# A minibinder against a Nudix hydrolase domain

The binder covers a mixed surface on a Nudix hydrolase domain-containing protein: a glutamate-rich helix, several strands bearing small or nonpolar side chains, and the charged loops around them. The binder has 63 residues and meets this surface mainly through two helices. All structures and outcomes here are computed, and none has been measured.

Target sequence: MSTAERPHSVSVAGVIVDDAGRALLIQRRDNGQWEPPGGVLEPAETIPDALQREVLEETGMKIALPATLTGVYKNMTGLIVSLVFRCEAVDGSPTTGEETYALRWATREEVTQLADEAYAVRVLDALDAASPPAVRAHDGVRLV

Starting binder: FSVEITVSPDGRVESIREIETDDLLDMRRGYRAIKDALRKAKPTDDQRERLFKYLSILRDSLV

Folding the sequences together gives this model.
């Protein structure tokens, strides 16, 4: 498949931060990888609606809106642009969805141990409340 | 790659068909259809395993 002629997919992710400065990560059921909750921005959704929907679907949590954009990340291999937000929970206890194996409140150190660099860095940017938002590129695993 | 899923009138997964495509809209539609089926259409264990494999492929392409 020629990726040079394919339009970009846009995704959103919410890094939910607790009072102890930990981030809620999901573990994908299919490959065991740890990521912030997130998914595809659908054509009929606003960005905040997609963010709330994906976080609710994957974690059972409701988040306060507006959330703060902390970075934009392009997967150069997959032609994906990800918008990542720092979020605070309003209601709910973490509950797995169908596509997730586990949920974990991860410290900064645990984030770097559990997730590949490409996903870890966006969680760390959100934990740092990056301002201005980070703009980074990666290959699906590492920054480039 | 994508999939097409049919759901019977009683709300259960009737068929899952692989689709060869590089069209982003087909991929988004398939991804959403898989998520909906897993949540709402009570797939059998064998169907669930297939849906998780397809979900993984599509998620890597879209998210």
């Amino acid at each position: 498949m020629s990726t040079a002629e394919r339009p970009h997919s846009v995704s959103v992710a919410g890094v939910i931060v607790d009072d102890a400065g930990r981030a809620l990560l999901i573990q994908r059921r299919d490959n065991g990888q740890w990521e912030p909750p997130g998914g595809v921005l659908e054509p009929a959704e606003t960005i905040p609606d997609a963010l709330q929907r994906e976080v609710l679907e994957e974690t059972g949590m409701k988040i306060a809106l507006p959330a703060t954009l902390t970075g934009v990340y392009k997967n150069m291999t997959g032609l994906i642009v990800s918008l990542v937000f720092r979020c605070e929970a309003v209601d709910g206890s973490p509950t797995t969805g169908e596509e997730t194996y586990a949920l974990r409140w991860a410290t900064r150190e645990e984030v770097t141990q559990l997730a590949d660099e490409a996903y870890a860095v966006r969680v760390l940017d959100a934990l740092d409340a990056a301002s201005p938002p980070a703009v980074r590129a990666h290959d699906g695993v590492r920054l480039v | 790659f994508s999939v097409e899923i049919t759901v019977s009138p009683d709300g259960r997964v009737e068929s899952i068909r692989e689709i060869e495509t590089d069209d982003l809209l087909d991929m988004r539609r398939g991804y959403r259809a898989i998520k909906d089926a897993l949540r709402k259409a009570k797939p059998t264990d064998d169907q669930r395993e297939r849906l998780f494999k397809y979900l993984s492929i599509l998620r890597d392409s879209l998210v």

On the target, the helix presents Glu54, Glu57 and Glu58 alongside Arg53, while Ser9, Ser11 and Val40 lie on the strands. One loop supplies Arg29 and Asp30, and another Glu98 and Glu99. Every substitution is made in the binder, on the current lead, which at first is the starting design.

## Trial 1

The binder receives Leu24→Tyr, Arg39→Met, Leu55→His and Leu62→Thr. In the current lead, Leu24 rests against target Pro7 and Ser9, Arg39 forms a salt bridge with target Glu57, and Leu55 lies against target Glu99. Leu62 contacts target Val40 and hydrogen-bonds through its backbone to Ser9. The predicted outcome for binding is a large decline.

The variant cannot be placed reliably on the target. Losing a charge pair while reshaping leucine contacts on both helices may be too much, but no single substitution can be blamed.

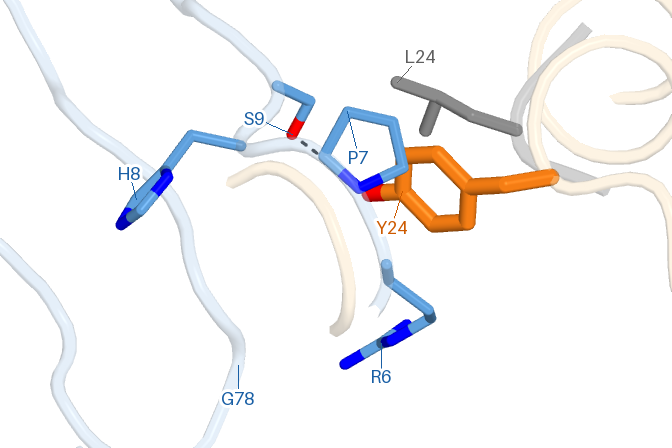
Leu24→Tyr near target Arg6, Pro7, His8, Ser9 and Gly78, with the old side chain in gray, the new one in orange and target residues in blue. Only one of the repeated predictions is pictured each time, with dashes for its possible hydrogen bonds; the description keeps to bonds found in a majority of the models.

## Trial 2

This trial combines Arg32→Lys, Leu55→Val, Ser56→Gln and Asp60→Ile. Arg32 pairs with target Glu42, Leu55 contacts target Glu99, Ser56 hydrogen-bonds to target Asp30, and Asp60 pairs with target Arg28. Applied together, the substitutions yield a much looser predicted binder.

No dependable binding mode emerges. Isoleucine cannot replace aspartate's salt bridge, and glutamine may be too long for serine's place, though their separate effects are unknown.

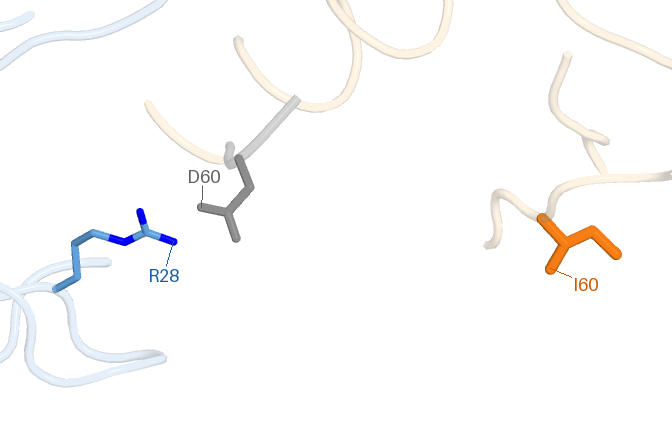
Asp60→Ile beside target Arg28, with the variant laid onto the earlier design's pose.

## Trial 3

Lys35→Asp reverses a charge on the first helix. The lysine forms salt bridges with target Glu54, Glu57 and Glu99, and also sits near target Arg53. Predicted affinity after the substitution stands far below that of the current lead.

The binder's position becomes uncertain. A carboxylate here would face a cluster of other carboxylates, so repulsion probably replaces attraction.

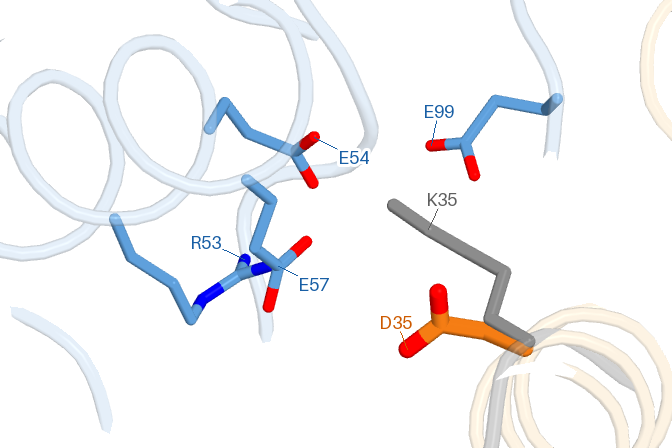
Lys35→Asp among target Arg53, Glu54, Glu57 and Glu99, with the variant laid onto the earlier design's pose.

## Trial 4

Next come Leu24→Ile, Arg28→Glu, Phe52→Asn and Arg59→Met. Leu24 contacts target Pro7 and Ser9, binder Arg28 contacts target Val40, and Phe52 covers target Arg29 and Glu98. Arg59 lies against target Arg28, pairs with target Glu35 and Glu58, and hydrogen-bonds to the backbone of target Gly38. The variant is predicted to underperform the current lead.

Ile24 and Glu28 keep their predecessors' contacts. Asn52 only grazes the target loops, and Met59 retains just the contact with target Arg28. Lost aromatic packing or lost polar contacts could each contribute.

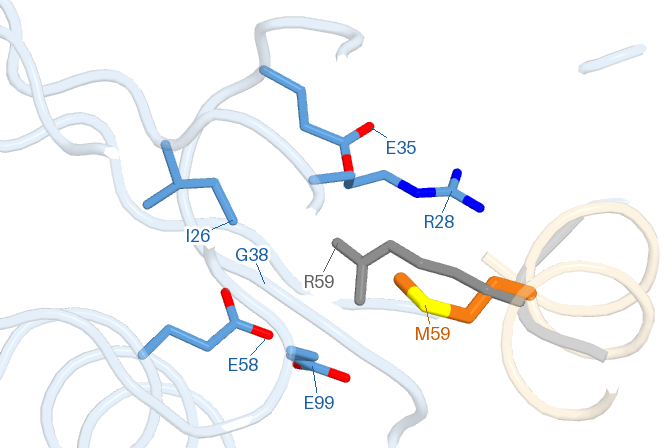
Arg59→Met with target Ile26, Arg28, Glu35, Gly38, Glu58 and Glu99.

## Trial 5

Binder Pro43 sits in a loop and has no lasting contact with the target. When Pro43→Tyr is introduced, the modelled complex is about as tight as before.

The tyrosine brushes target Glu98, apparently too lightly to matter. The current lead keeps its proline.

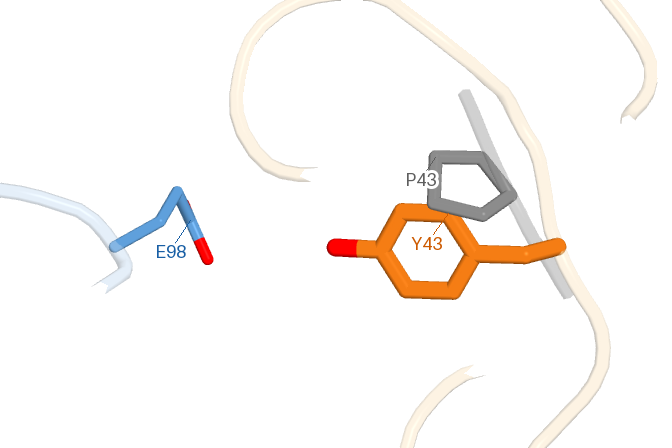
Pro43→Tyr near target Glu98.

## Trial 6

Arg59→Gln replaces the arginine that reaches target Glu35, Glu58 and the Gly38 backbone while lying against target Arg28. The substitution leaves the predicted stability of the complex essentially unchanged.

Gln59 still contacts target Arg28 but loses the salt bridges and the hydrogen bond. Meanwhile, binder Arg32 gains salt bridges with target Glu54 and Glu57, moving near Arg53. These pairings, and relief from having a positive charge against target Arg28, may offset the loss. The current lead keeps Arg59.

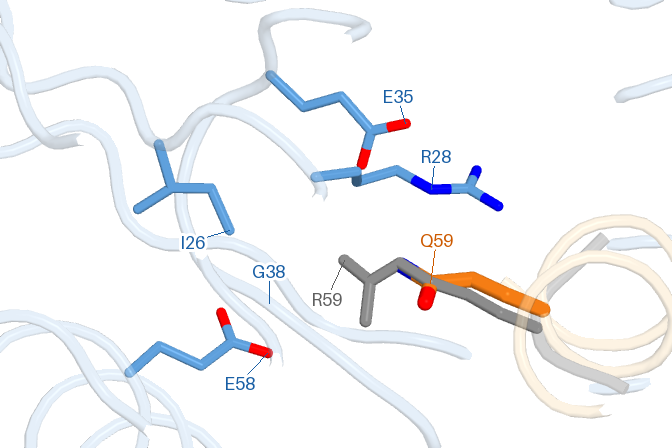
Arg59→Gln with target Ile26, Arg28, Glu35, Gly38 and Glu58.

## Trial 7

The substitutions are Leu24→Met, Arg48→Pro, Phe52→Pro and Leu62→Gln. Leu24 contacts target Pro7 and Ser9, Arg48 pairs with target Glu98, Phe52 covers target Arg29 and Glu98, and Leu62 meets target Ser9 and Val40. The computed outcome for binding is a steep decline.

The variant finds no well-defined position. Proline lacks the backbone amide hydrogen that helices rely on, so the new prolines plausibly distort the second helix. The other substitutions may add to the damage.

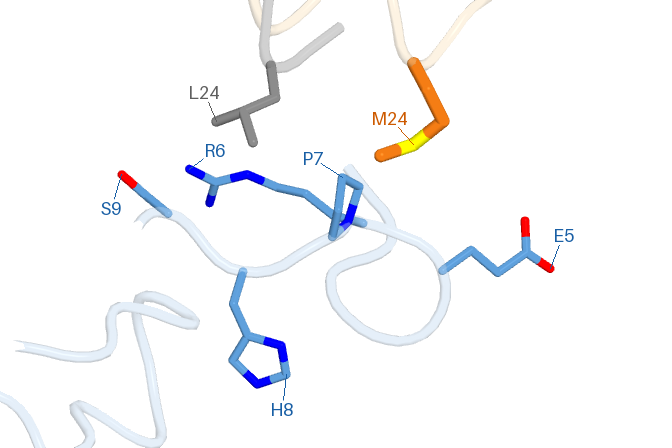
Leu24→Met near target Glu5, Arg6, Pro7, His8 and Ser9, with the variant laid onto the earlier design's pose.

## Trial 8

Binder Arg28 rests on target Val40 without forming a salt bridge. Arg28→Leu yields a binder predicted to be roughly equivalent to the current lead.

Leu28 contacts target Val40 and Pro43. Elsewhere, binder Arg32 pairs with target Glu57 near Arg53, and binder Val63 reaches Val40. Position 28 seems to contribute through its carbon chain, with little need for charge. The substitution is not carried forward.

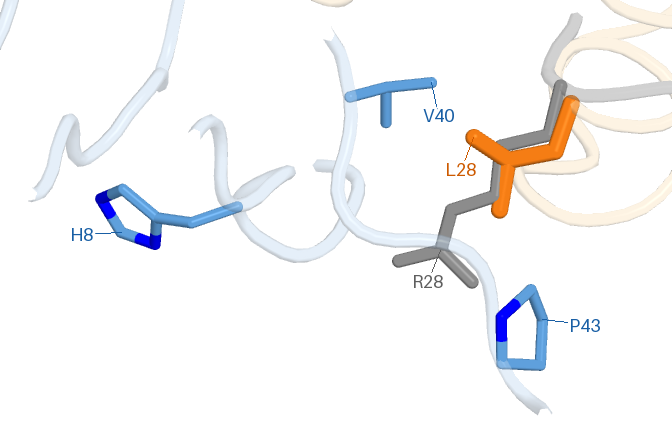
Binder Arg28→Leu near target His8, Val40 and Pro43.

## Trial 9

Leu62→Tyr alters the end of the second helix, where leucine sits against target Val40 and its backbone bonds to target Ser9. Expected affinity stands far below that of the current lead.

No reliable complex is obtained. Tyrosine could make the same backbone bond, so the side chain is the likely cause. The site may need leucine's size and nonpolar shape, which would also fit the earlier declines in variants carrying threonine or glutamine here.

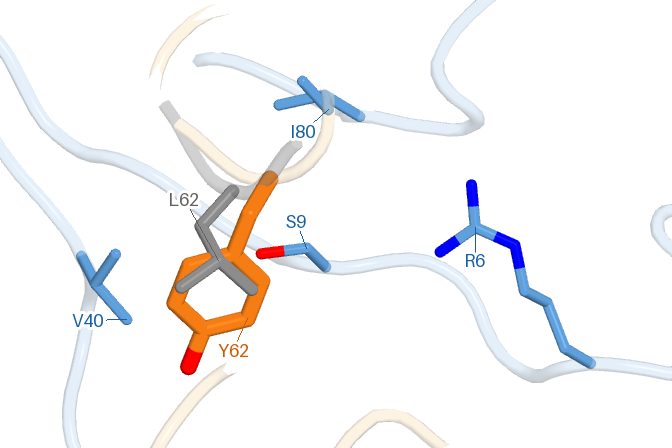
Leu62→Tyr with target Arg6, Ser9, Val40 and Ile80.

## Trial 10

Leu25, on the first helix, makes no persistent contact with the target. The binder carrying Leu25→Asp is predicted to outperform the current lead, and takes its place.

Asp25 has no stable target contact either, although binder Val63 now touches target Val40. The contacts do not readily explain the gain. Aspartate often suits the first turn of a helix, so the benefit may lie within the binder.

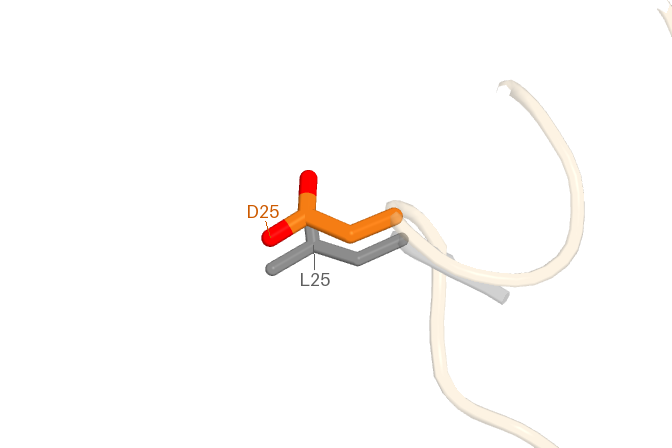
Leu25→Asp, with no target residue close enough to be drawn.

## Trial 11

This trial brings Asp22→Leu, Met27→Tyr, Arg28→Val and Arg32→Tyr. Asp22 skims target Met1 and Arg6, and Met27 skims Arg6. Binder Arg28 contacts target Val40 and Pro43, while Arg32 now pairs with target Glu54 and Glu57, close to Arg53. When the substitutions are introduced, the predicted complex is much weaker.

Leu22 settles against target Met1, Tyr27 remains marginal, and Val28 keeps only Val40. Tyr32 lies against target Val40 and Glu42, hydrogen-bonding to Glu54 and the Val40 backbone. Binder Val63 loses Val40. Removing positive charge beside the acidic helix may outweigh the new contacts, but that effect is not isolated.

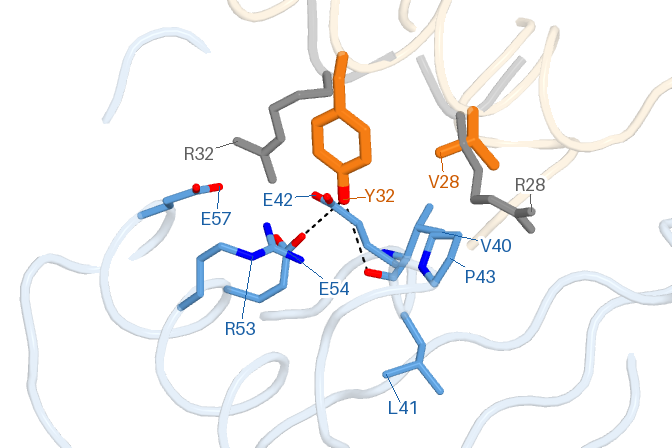
Binder Arg32→Tyr and Arg28→Val with target Val40, Leu41, Glu42, Pro43, Arg53, Glu54 and Glu57.

## Trial 12

Lys35→Arg replaces the lysine that pairs with target Glu54, Glu57 and Glu99 near Arg53. The substitution is predicted to stabilize the complex, and the variant becomes the current lead.

Arg35 keeps those salt bridges, adds target Glu58 and lies against Glu99. Binder Arg39 also gains a salt bridge with Glu99. In exchange, binder Leu38 and Phe52 lose target Glu98, Leu55 loses Glu99, and Arg48 approaches target Arg29. Arginine's broad guanidinium group probably spans the acidic cluster better than lysine's amine, consistent with aspartate's poor result here.

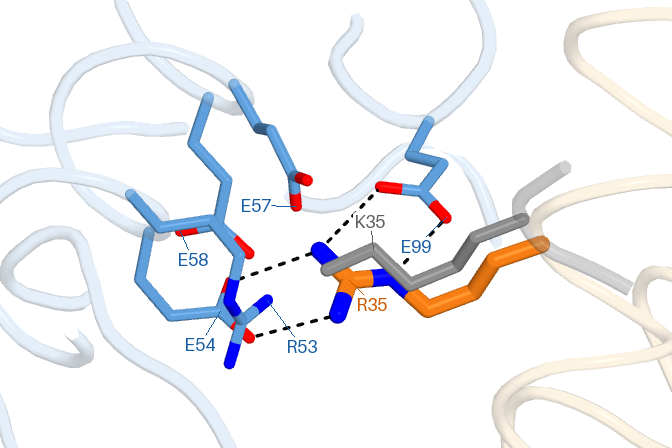
Lys35→Arg among target Arg53, Glu54, Glu57, Glu58 and Glu99.

## Trial 13

The binder receives Phe1→Met, Asp36→Arg, Pro43→Tyr and Ser61→Ala. Of the old residues, only Ser61 lightly touches the target, at Ser9, Gly78 and Ile80; the others have no lasting contact. The predicted outcome for binding is an improvement, and all four are carried forward.

Met1 and Arg36 make no stable target contacts, Tyr43 brushes target Glu98, and Ala61 skims serine's former neighbors plus target Arg6. Binder Leu55 gains target Asp30, while Arg48 loses its salt bridge with Glu98. These contacts offer no clear explanation. Added positive charge or alanine's preference for helices might help, but neither is tested alone, and Pro43→Tyr by itself was neutral on an earlier lead.

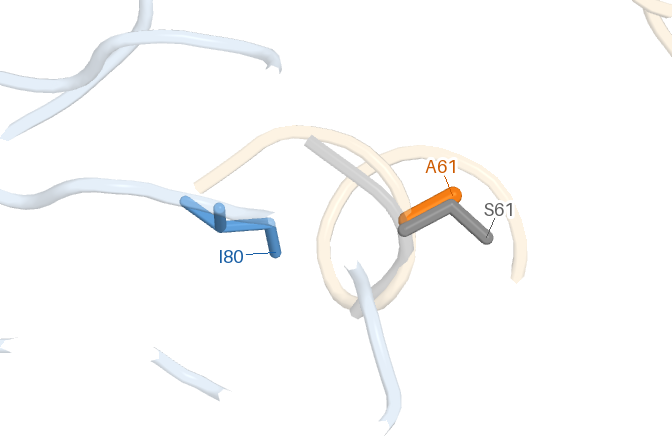
Ser61→Ala near target Ile80.

## Trial 14

Arg39 lies against target Glu57 and forms salt bridges with Glu57 and Glu99. Arg39→Leu yields a looser predicted binder than the current lead.

Leu39 only grazes target Glu98, and a contact gained between binder Val63 and target Val40 does not make up the difference. This acidic surface apparently prefers a long, positive side chain, which also fits the decline of the variant containing Met39.

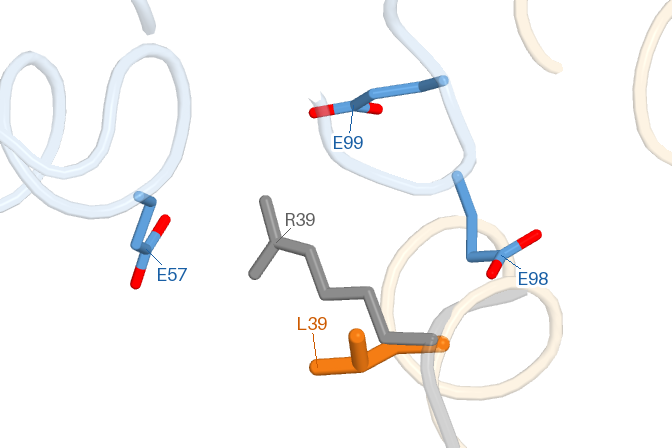
Arg39→Leu with target Glu57, Glu98 and Glu99.

## Trial 15

Met27→Gln changes a first-helix residue that has no lasting target contact in the current lead. Predicted affinity afterwards stands below that of the current lead.

Gln27 hydrogen-bonds to target Arg6, as does the backbone of binder Ala61, and binder Leu24 also reaches Arg6. These added contacts do not explain the decline. Methionine may support the binder's own packing in a way that glutamine cannot.

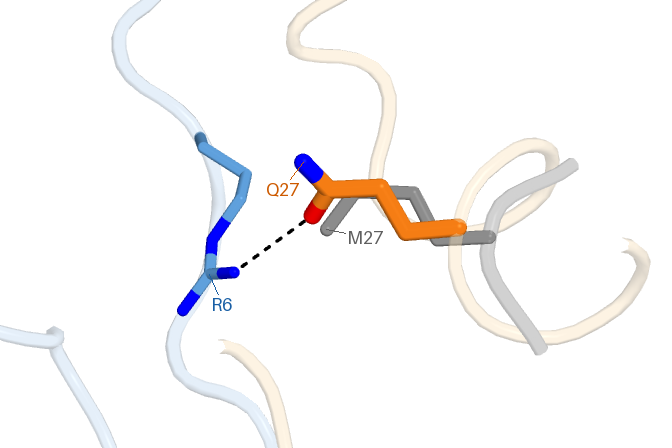
Met27→Gln beside target Arg6.

## Trial 16

The substitutions are Leu24→Gln, Asp25→Leu, Arg32→Asn and Phe52→Asn. Leu24 contacts target Pro7 and Ser9, Asp25 just reaches target Pro43, Arg32 pairs with target Glu42, and Phe52 covers target Arg29 and Asp30. The variant is predicted to fall far short of the current lead.

Its placement on the target is unresolved. The set undoes the favorable Asp25, removes a positive charge and makes nonpolar contacts polar, any of which could contribute.

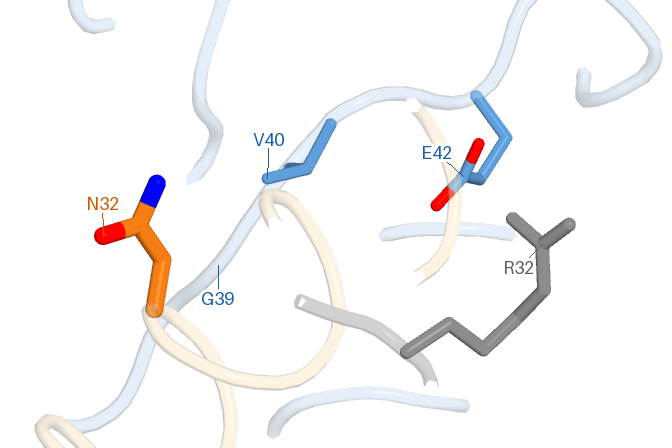
Arg32→Asn near target Gly39, Val40 and Glu42, with the variant laid onto the earlier design's pose.

## The final design

The best design is the lead from trial 13, carrying Phe1→Met, Leu25→Asp, Lys35→Arg, Asp36→Arg, Pro43→Tyr and Ser61→Ala. It is predicted to bind far better than the starting design, and its interface is modelled with confidence.

Final binder: MSVEITVSPDGRVESIREIETDDLDDMRRGYRAIRRALRKAKYTDDQRERLFKYLSILRDALV

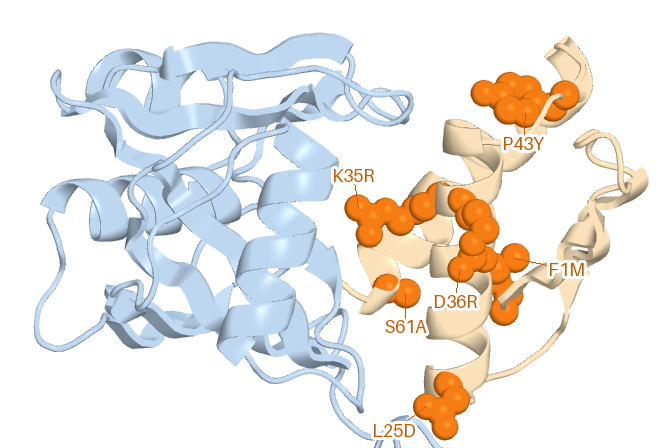
The whole final complex, with the target in pale blue, the binder in pale orange and the side chains that differ from the start as orange spheres.

## What this target wants

The predictions favor long, positive side chains facing the target's glutamates. Arginine at binder position 35 reaches target Glu54, Glu57, Glu58 and Glu99, supported by binder Arg39. They disfavor an acid at 35 or leucine at 39. Binder Arg32 pairs with target Glu42 and is reasonable to keep, although it was only replaced in combinations.

Beside target Ser9 and Val40, the predictions favor leucine at binder position 62 and reject tyrosine. Binder Leu24, Tyr31 and Val63 extend this nonpolar contact. Along the second helix, Phe52, Leu55 and Ser56 cover the target's Arg29–Asp30 loop, and Asp60 pairs with target Arg28. None of these was changed alone, so the case for keeping them, and for avoiding proline within that helix, is less direct.

Binder position 28 tolerates leucine and position 59 tolerates glutamine, at least in the starting design. At the interface's margin, the predictions favor aspartate over leucine at 25 and methionine over glutamine at 27, so added target contacts alone are a poor guide to predicted binding.